Researcher: A proline sits amid methionines and a leucine in a loop of our target, an IrrE N-terminal-like domain-containing protein from Bacillales.

The target sequence is MLMRMEKLMLAYPELIYIEDPNMPKMLGGYIEGRVITLNKNKSLYEKYSILAEEIGHHETSYGDILDTSNMRDWKVELVARRWSYKKLVSFDDLIYCYKHHLTTIEDTCTFLEIPPDILKTSLDYYLSHYGLYIDYKGYKIMFDPLNIERIY

The starting minibinder, 88 residues long, is GFILIVEAGDIKIIAEVEGDLLKLRIEFKGKVVMLRTYDANYFGIKYHARDIISFLRKAKKEGKLKNFEEAKQKVWNMVDKLFEKILN

Modelled complex:
Amino acid sequence: MLMRMEKLMLAYPELIYIEDPNMPKMLGGYIEGRVITLNKNKSLYEKYSILAEEIGHHETSYGDILDTSNMRDWKVELVARRWSYKKLVSFDDLIYCYKHHLTTIEDTCTFLEIPPDILKTSLDYYLSHYGLYIDYKGYKIMFDPLNIERIY
Amino acid sequence: GFILIVEAGDIKIIAEVEGDLLKLRIEFKGKVVMLRTYDANYFGIKYHARDIISFLRKAKKEGKLKNFEEAKQKVWNMVDKLFEKILN
């Protein structure tokens, strides 16, 4: 049974994946061309979330060069992060958790294979972007606090 | 401001923190071959590190750098110090 990180790597076979044990503690990873380097000393769930962010750069970035200073770098990073949140915490997965009684933050994070702070950040993004709730595939998904209701 | 220097053969890498900016200068045989400016924050340090590693990998491929892994480790040490200065 493949971990979610492995499934994500298989979806992007054009990319090369390296783990580096000597990276600075604070640096999670980076992408250079088609090569994603992850900090080997991060936990498996942390590495998966970092991988999703770096693939987000691959999916959404036009430039590898810093042309303009502050605003362009911030904007590029924000777009990549938003891509990653949608990948890491999908509405289908949230509905699955509801239907299978994975109701605690701990159970949800174990199913999604992400750290709790990433779940929180992803839900905060959904709240900011969509508002308090959405209707999706016959369910009402509420983002603060996370709650799912069946709509008849 | 706060300056860090890494040397690898004929390559000299200078990082300077000045206010809310992180400035990168790379010299080869005394000639400036790269100038970049980044935000003095986590993402600026990340992009700064990526750009240096990319430069060093290209330099190895072109025969301008003999020991990429040694140079990379020196850059990682510099980046650690940048995180300490900027985020602490």

Modeller: All structures and binding effects here are computed, not measured. That proline, target Pro24, lies against the binder's second helix. The binder's first helix reaches target Tyr30, Glu32 and the helical stretch around Asp73 and Glu77. Each mutant carries swaps in the binder and is compared with the best design so far.

Researcher: Binder Phe43 packs on target Glu77, while Tyr47 hydrogen-bonds to it and rests on target Asp73. Should p.Phe43Asp with p.Tyr47Arg go into affinity maturation?

Modeller: Yes; predicted binding rises, so both carry forward. Asp43 forms a salt bridge with target Arg81, despite lying near the like-charged Glu77. Arg47 pairs with target Asp73 and packs on Val76. Matching charges probably suit this polar helix better than aromatic rings.

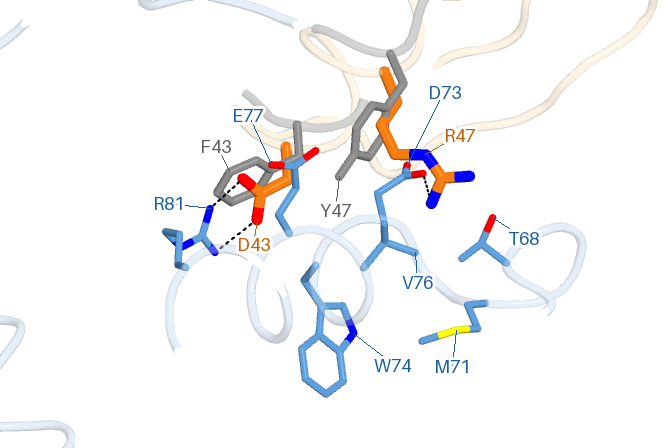
Binder p.Tyr47Arg and p.Phe43Asp by target Asp73, Glu77 and Arg81, with old side chains gray, new ones orange and target residues blue. Each close-up shows one of several predicted models, with close polar atoms joined by dashes; a bond that most other predictions lack is treated as absent in the text.

Researcher: Binder Leu35 and Asn41 have no lasting contact, and Leu87 grazes target Met26. Keep or toss p.Leu35Glu, p.Asn41Ser and p.Leu87Phe?

Modeller: Keep all three; modelled binding improves, making this the best design so far. Phe87 packs on target Met26, while Glu35 and Ser41 stay clear. The larger ring plausibly covers the methionine better, though its share isn't isolated.

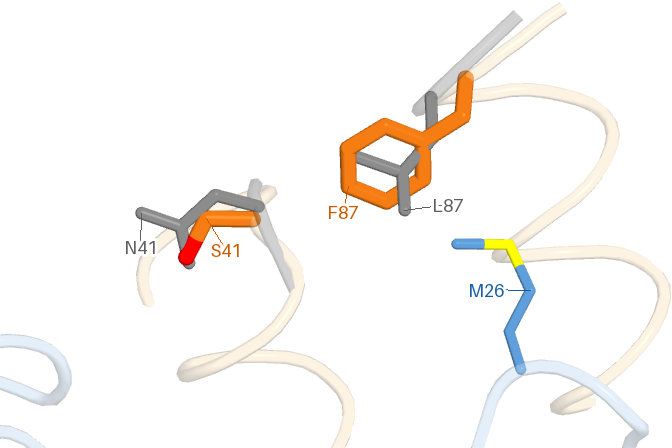
Binder p.Leu87Phe and p.Asn41Ser, with target Met26.

Researcher: Binder Arg47 pairs with target Asp73, and Arg57 with target Glu32. Your call on p.Arg47Leu with p.Arg57Ile?

Modeller: Cut; predicted binding worsens. Leu47 shifts to target Trp74 and Glu77, and Ile57 still lies on Glu32, but both salt bridges vanish. Hydrocarbon seems a poor partner for these carboxylates.

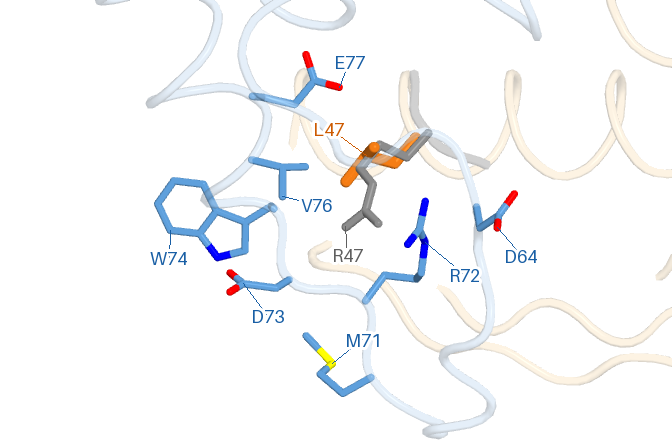
Binder p.Arg47Leu near target Asp73, Trp74 and Glu77.

Researcher: Binder Asp39 pairs with target Arg72, Tyr42 hydrogen-bonds to the target's Gly28 backbone, and Asp80 rests on target Pro24. Should p.Asp39Lys, p.Tyr42Phe and p.Asp80Ile advance?

Modeller: No; they seem to undermine binding severely. Lys39 merely brushes target Asp73, Phe42 loses steady contact, and Ile80 stays on Pro24. Reversing the charge beside an arginine and removing a bonding hydroxyl could both contribute.

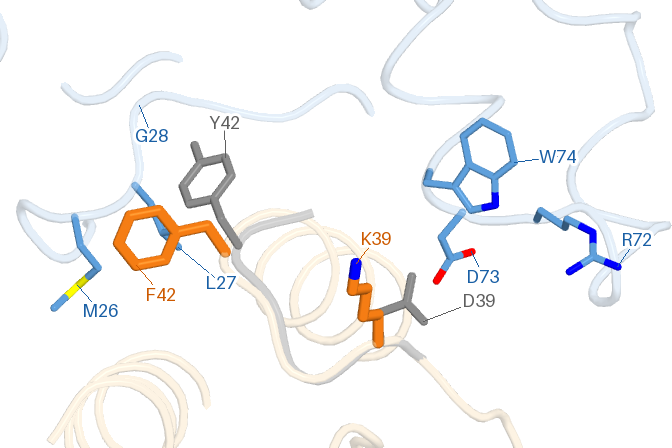
Binder p.Asp39Lys and p.Tyr42Phe, with target Gly28, Arg72 and Asp73.

Researcher: Binder Val32 has no steady contact, Ala49 skims target Leu27, and Trp76 bonds to target Asp20 while covering Asn22, Met23, Pro24, Leu27 and Tyr30. Keep or toss p.Val32Ile, p.Ala49Pro and p.Trp76Tyr?

Modeller: Toss; computed binding falls sharply. Tyr76 hydrogen-bonds to target Asp20 and Tyr30 but misses Leu27. Ile32 and Pro49 add no contact. The smaller ring may cover less, and proline may strain the binder's first helix.

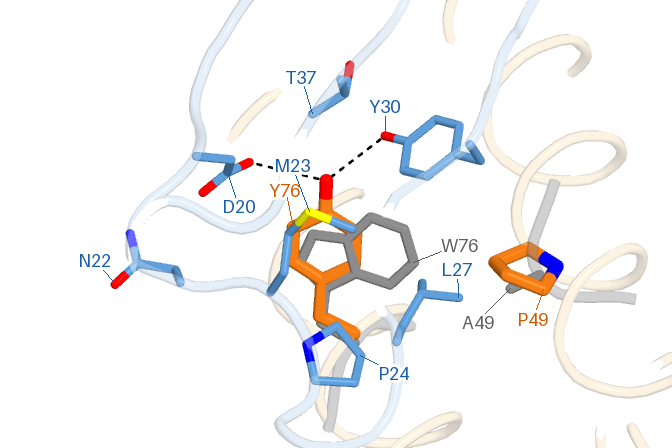
Binder p.Trp76Tyr and p.Ala49Pro, with target Asp20, Pro24, Leu27 and Tyr30.

Researcher: Binder Tyr38 lies on target Asp73, and Phe83 on target Pro24, Met26 and Leu27. What's the call on p.Tyr38Leu with p.Phe83Leu?

Modeller: Cut; predicted binding is much worse. Leu38 loses its hold, Leu83 retains only target Met26, and binder Asp39 parts from target Arg72. Leucine may be too small to span the hydrophobic loop.

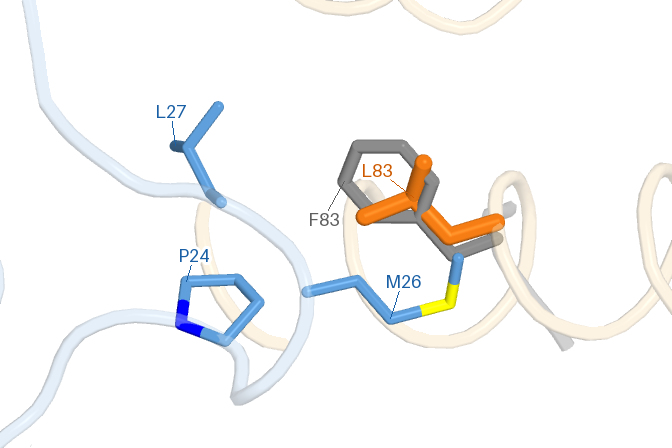
Binder p.Phe83Leu against target Pro24, Met26 and Leu27.

Researcher: Binder Asp43 pairs with target Arg81, Ser54 hydrogen-bonds to target Glu32, and Gln73 brushes target Asn22. Should p.Asp43Pro, p.Ser54Arg and p.Gln73Ala go forward?

Modeller: No; they seem to weaken binding. Pro43 preserves the packing but cannot pair with target Arg81, and Ala73 loses touch. Arg54 gains a salt bridge to target Glu32, which apparently doesn't compensate.

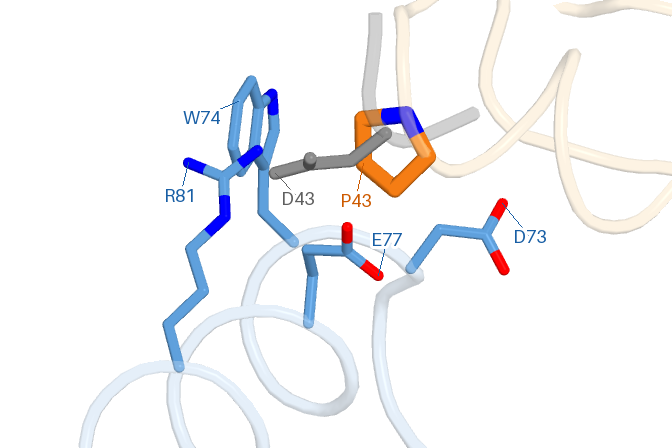
Binder p.Asp43Pro near target Trp74, Glu77 and Arg81.

Researcher: Binder Arg36 grazes target Asp73, and Arg50 packs on target Tyr30. Keep or toss p.Arg36Glu with p.Arg50Val?

Modeller: Either; predicted binding is about the same, so the best design so far stands. Glu36 only brushes target Asn70, and Val50 still packs on Tyr30. That contact probably needs carbon surface more than positive charge.

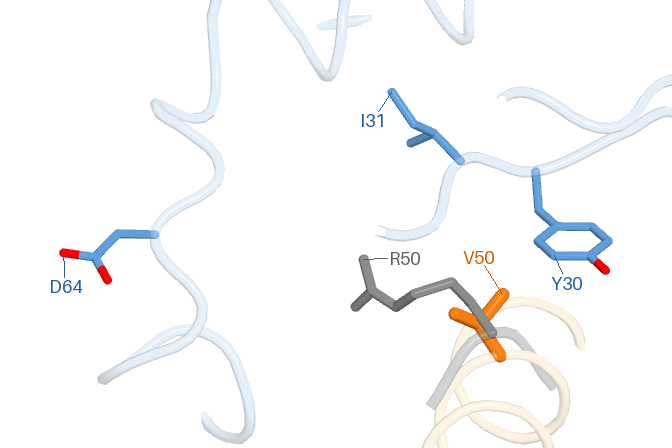
Binder p.Arg50Val beside target Tyr30 and Ile31.

Researcher: Binder Asp43 and Arg47 pair with target Arg81 and Asp73. Give me a call on restoring the original rings, p.Asp43Phe and p.Arg47Tyr.

Modeller: Cut; modelled binding worsens. Phe43 packs broadly, and Tyr47 reaches target His57 and bonds to Glu77. Both salt bridges go, however, as does binder Asp39's with target Arg72. Charge pairing again seems to outweigh aromatic packing.

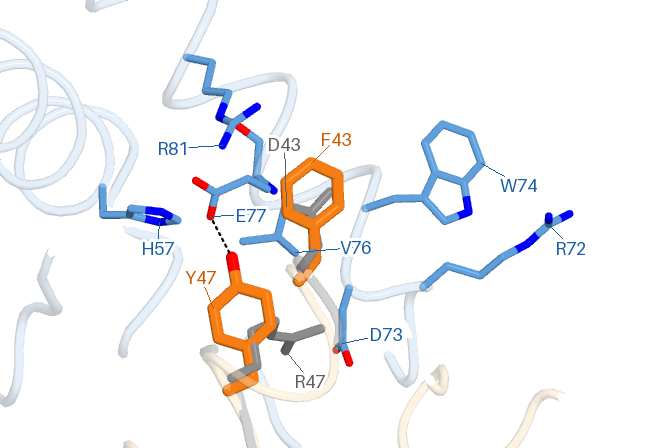
Binder p.Arg47Tyr and p.Asp43Phe, with target His57, Asp73, Glu77 and Arg81.

Researcher: Binder Tyr42 bonds to the target's Gly28 backbone, and Arg47 engages target Asp73 and Val76. Do p.Tyr42Trp and p.Arg47Gly belong in affinity maturation?

Modeller: No; expected binding drops steeply. Trp42 packs on target Met26 and bonds to its backbone instead, while Gly47 makes no lasting contact. Glycine removes the salt bridge and may also loosen the helix.

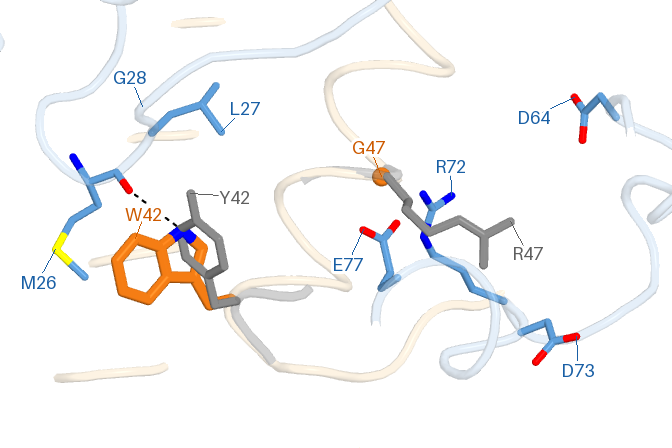
Binder p.Arg47Gly and p.Tyr42Trp, with target Met26, Gly28 and Asp73.

Researcher: Binder Asp43 pairs with target Arg81, and Phe87 covers target Met26. Keep or toss p.Asp43Phe with p.Phe87Leu?

Modeller: Toss; predicted binding declines. Phe43 lies against target Arg81 without a charge to offer, and Leu87 hardly reaches Met26. Either loss could matter.

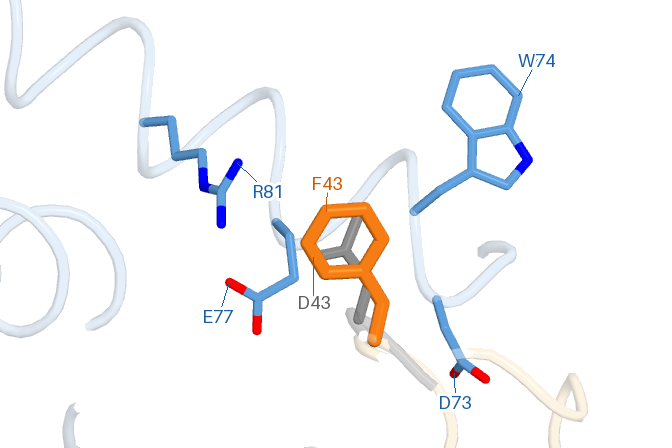
Binder p.Asp43Phe by target Asp73, Trp74, Glu77 and Arg81.

Researcher: Binder Tyr38 rests on target Asp73, Arg50 on target Tyr30, and Ser54 bonds to target Glu32. Your call on p.Tyr38His, p.Arg50Glu and p.Ser54Asp?

Modeller: Cut; computed binding worsens. His38 gains a hydrogen bond to target Asp73, but Glu50 sits near target Glu54 and Glu77, and Asp54 faces target Glu32. Repulsion between acids is the likely cost.

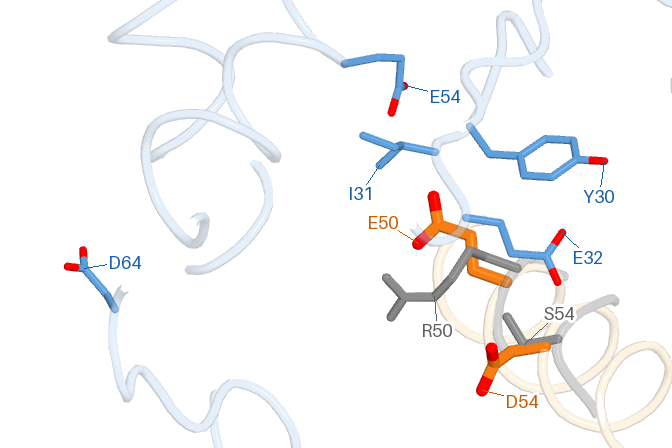
Binder p.Arg50Glu and p.Ser54Asp, with target Tyr30, Glu32 and Glu54.

Researcher: Binder Asp39 pairs with target Arg72, and Tyr42 bonds to the backbone of target Gly28. Should p.Asp39Glu and p.Tyr42Met advance?

Modeller: No; they seem to undermine binding. Glu39 hydrogen-bonds with target Asp73 but misses Arg72, while Met42 trades its hydrogen bond for packing on target Met26. The acid's length may matter as well as its charge.

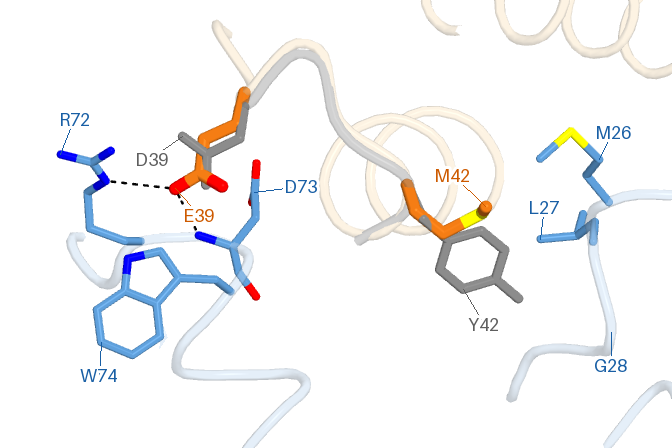
Binder p.Asp39Glu and p.Tyr42Met, with target Met26, Gly28, Arg72 and Asp73.

Researcher: Binder Asp39 engages target Arg72 and Asp73, Ser54 bonds to target Glu32, and Gln73 skims target Asn22. Keep or toss p.Asp39Asn, p.Ser54Arg and p.Gln73Gly?

Modeller: Toss; predicted binding is far worse. Asn39 only grazes target Trp74, Arg54 lies on Glu32 without a salt bridge this time, and Gly73 loses contact. The missing charge at 39 and a glycine within the binder's second helix are both plausible causes.

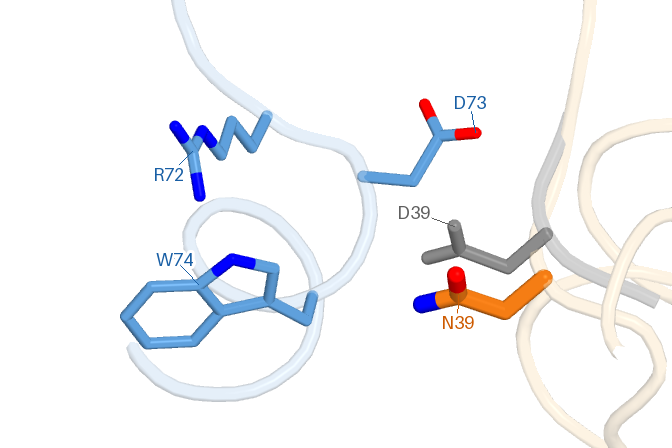
Binder p.Asp39Asn near target Arg72, Asp73 and Trp74.

Researcher: Binder Ile53 brushes target Tyr30 and Glu32, and Asp80 packs on target Pro24. Keep, cut or indifferent on p.Ile53Val with p.Asp80Glu?

Modeller: Indifferent; modelled binding is essentially flat, so neither carries forward. Val53 packs on target Tyr30, and Glu80 keeps Pro24 while bonding to the target's Lys25 backbone. These conservative swaps seem tolerated, though their added contacts bring no clear gain.

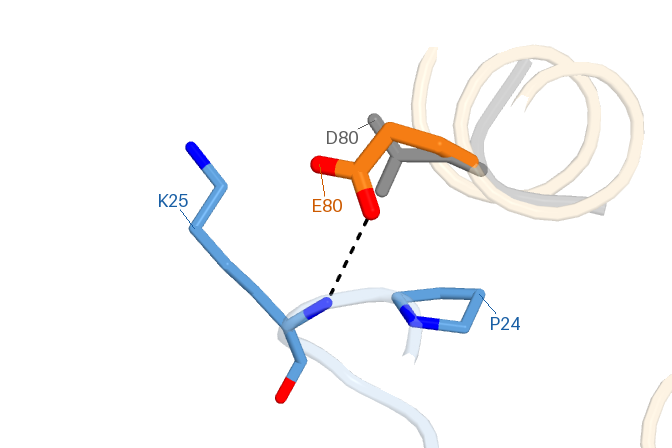
Binder p.Asp80Glu beside target Pro24 and Lys25.

Researcher: Binder Arg36 skims target Asp73, and Ile53 skims target Tyr30 and Glu32. Should p.Arg36Asn and p.Ile53Asn go into maturation?

Modeller: No; expected binding weakens. Asn36 has no steady partner and Asn53 just brushes target Tyr30. Such small contact changes don't explain it, though position 53 may need a hydrophobic side chain to support the fold.

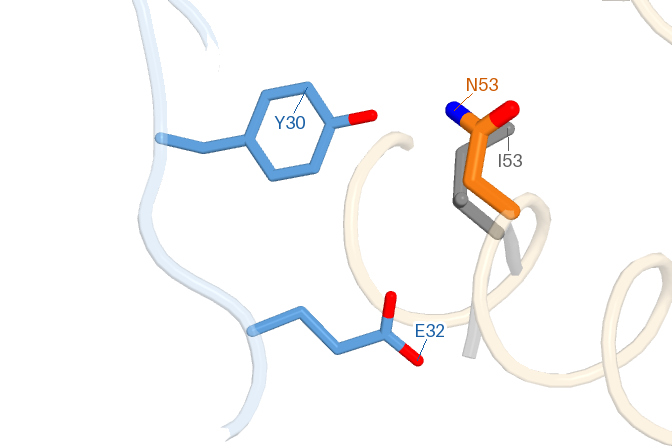
Binder p.Ile53Asn near target Tyr30 and Glu32.

Researcher: Binder Arg36 grazes target Asp73, Arg47 pairs with it, and Ser54 bonds to target Glu32. Keep or toss p.Arg36Lys, p.Arg47Ser and p.Ser54Lys?

Modeller: Toss; predicted binding worsens. Lys36 takes over the salt bridge to target Asp73, Ser47 merely packs there, and Lys54 scarcely reaches Glu32. A charge supplied from elsewhere may not replace Arg47, which also covered target Val76.

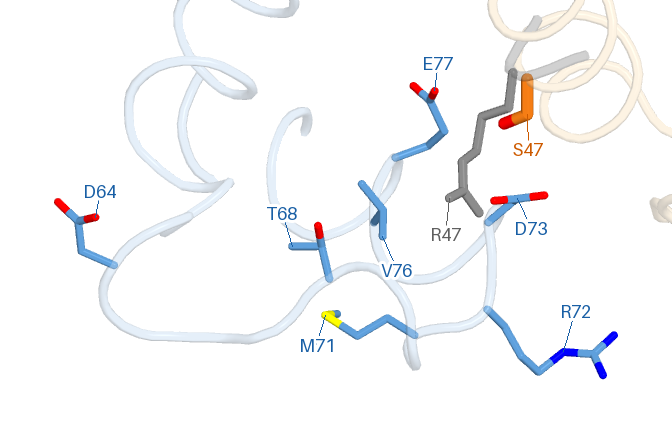
Binder p.Arg47Ser near target Asp73, Val76 and Glu77.

Researcher: Binder Tyr38 rests on target Asp73, Asp43 pairs with target Arg81, and Phe87 covers target Met26. Your call on p.Tyr38Leu, p.Asp43Gln and p.Phe87Leu?

Modeller: Cut; computed binding falls. Leu38 disengages, Gln43 and Leu87 make only glancing contacts, and binder Asp39 loses target Arg72. The cost is probably shared.

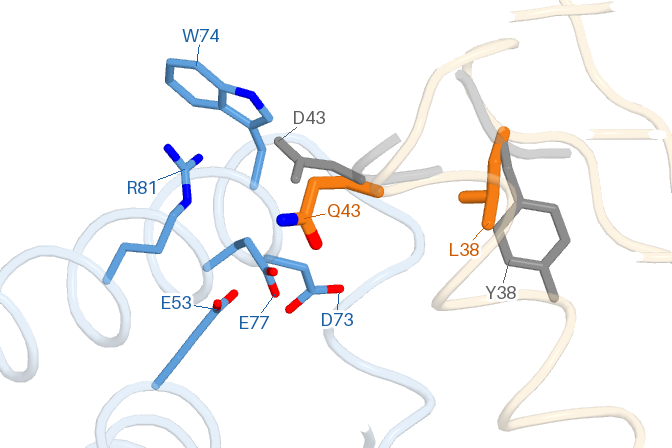
Binder p.Asp43Gln and p.Tyr38Leu, with target Asp73, Glu77 and Arg81.

Researcher: Which design comes out best overall?

Modeller: The second mutant, carrying p.Leu35Glu, p.Asn41Ser, p.Phe43Asp, p.Tyr47Arg and p.Leu87Phe. It is predicted to bind far better than the start, with a confidently modelled interface.

Its sequence is GFILIVEAGDIKIIAEVEGDLLKLRIEFKGKVVMERTYDASYDGIKRHARDIISFLRKAKKEGKLKNFEEAKQKVWNMVDKLFEKIFN

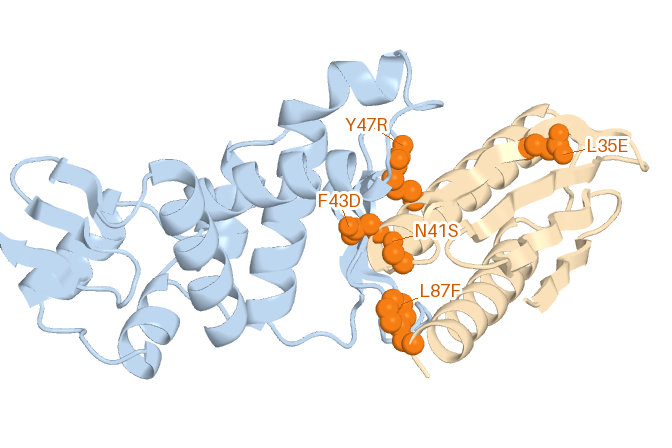
The whole final complex, with the target pale blue, the binder pale orange and side chains that differ from the start as orange spheres.

Researcher: What does this target want from a binder?

Modeller: The predictions favor large aromatics on the target's Met23 to Leu27 loop, supplied by binder Trp76, Phe83 and Phe87, with Tyr42 bonding to the backbone just beyond it. On the polar side they favor placed charges: binder Asp39 for target Arg72, Asp43 for Arg81, and Arg47 for Asp73. Binder Ser54 and Arg57 serve target Glu32. Binder Lys46 pairs with target Glu53, Glu54 and Glu77, and Lys72 with target Asp20, though neither lysine is varied.

Binder positions 36, 50, 53 and 80 accept some substitutions. Since swaps always come in groups, individual contributions remain inferences. The predictions argue against shrinking the aromatics, breaking those charge pairs, adding acids at binder positions 50 and 54, and putting proline or glycine into the binder's helices.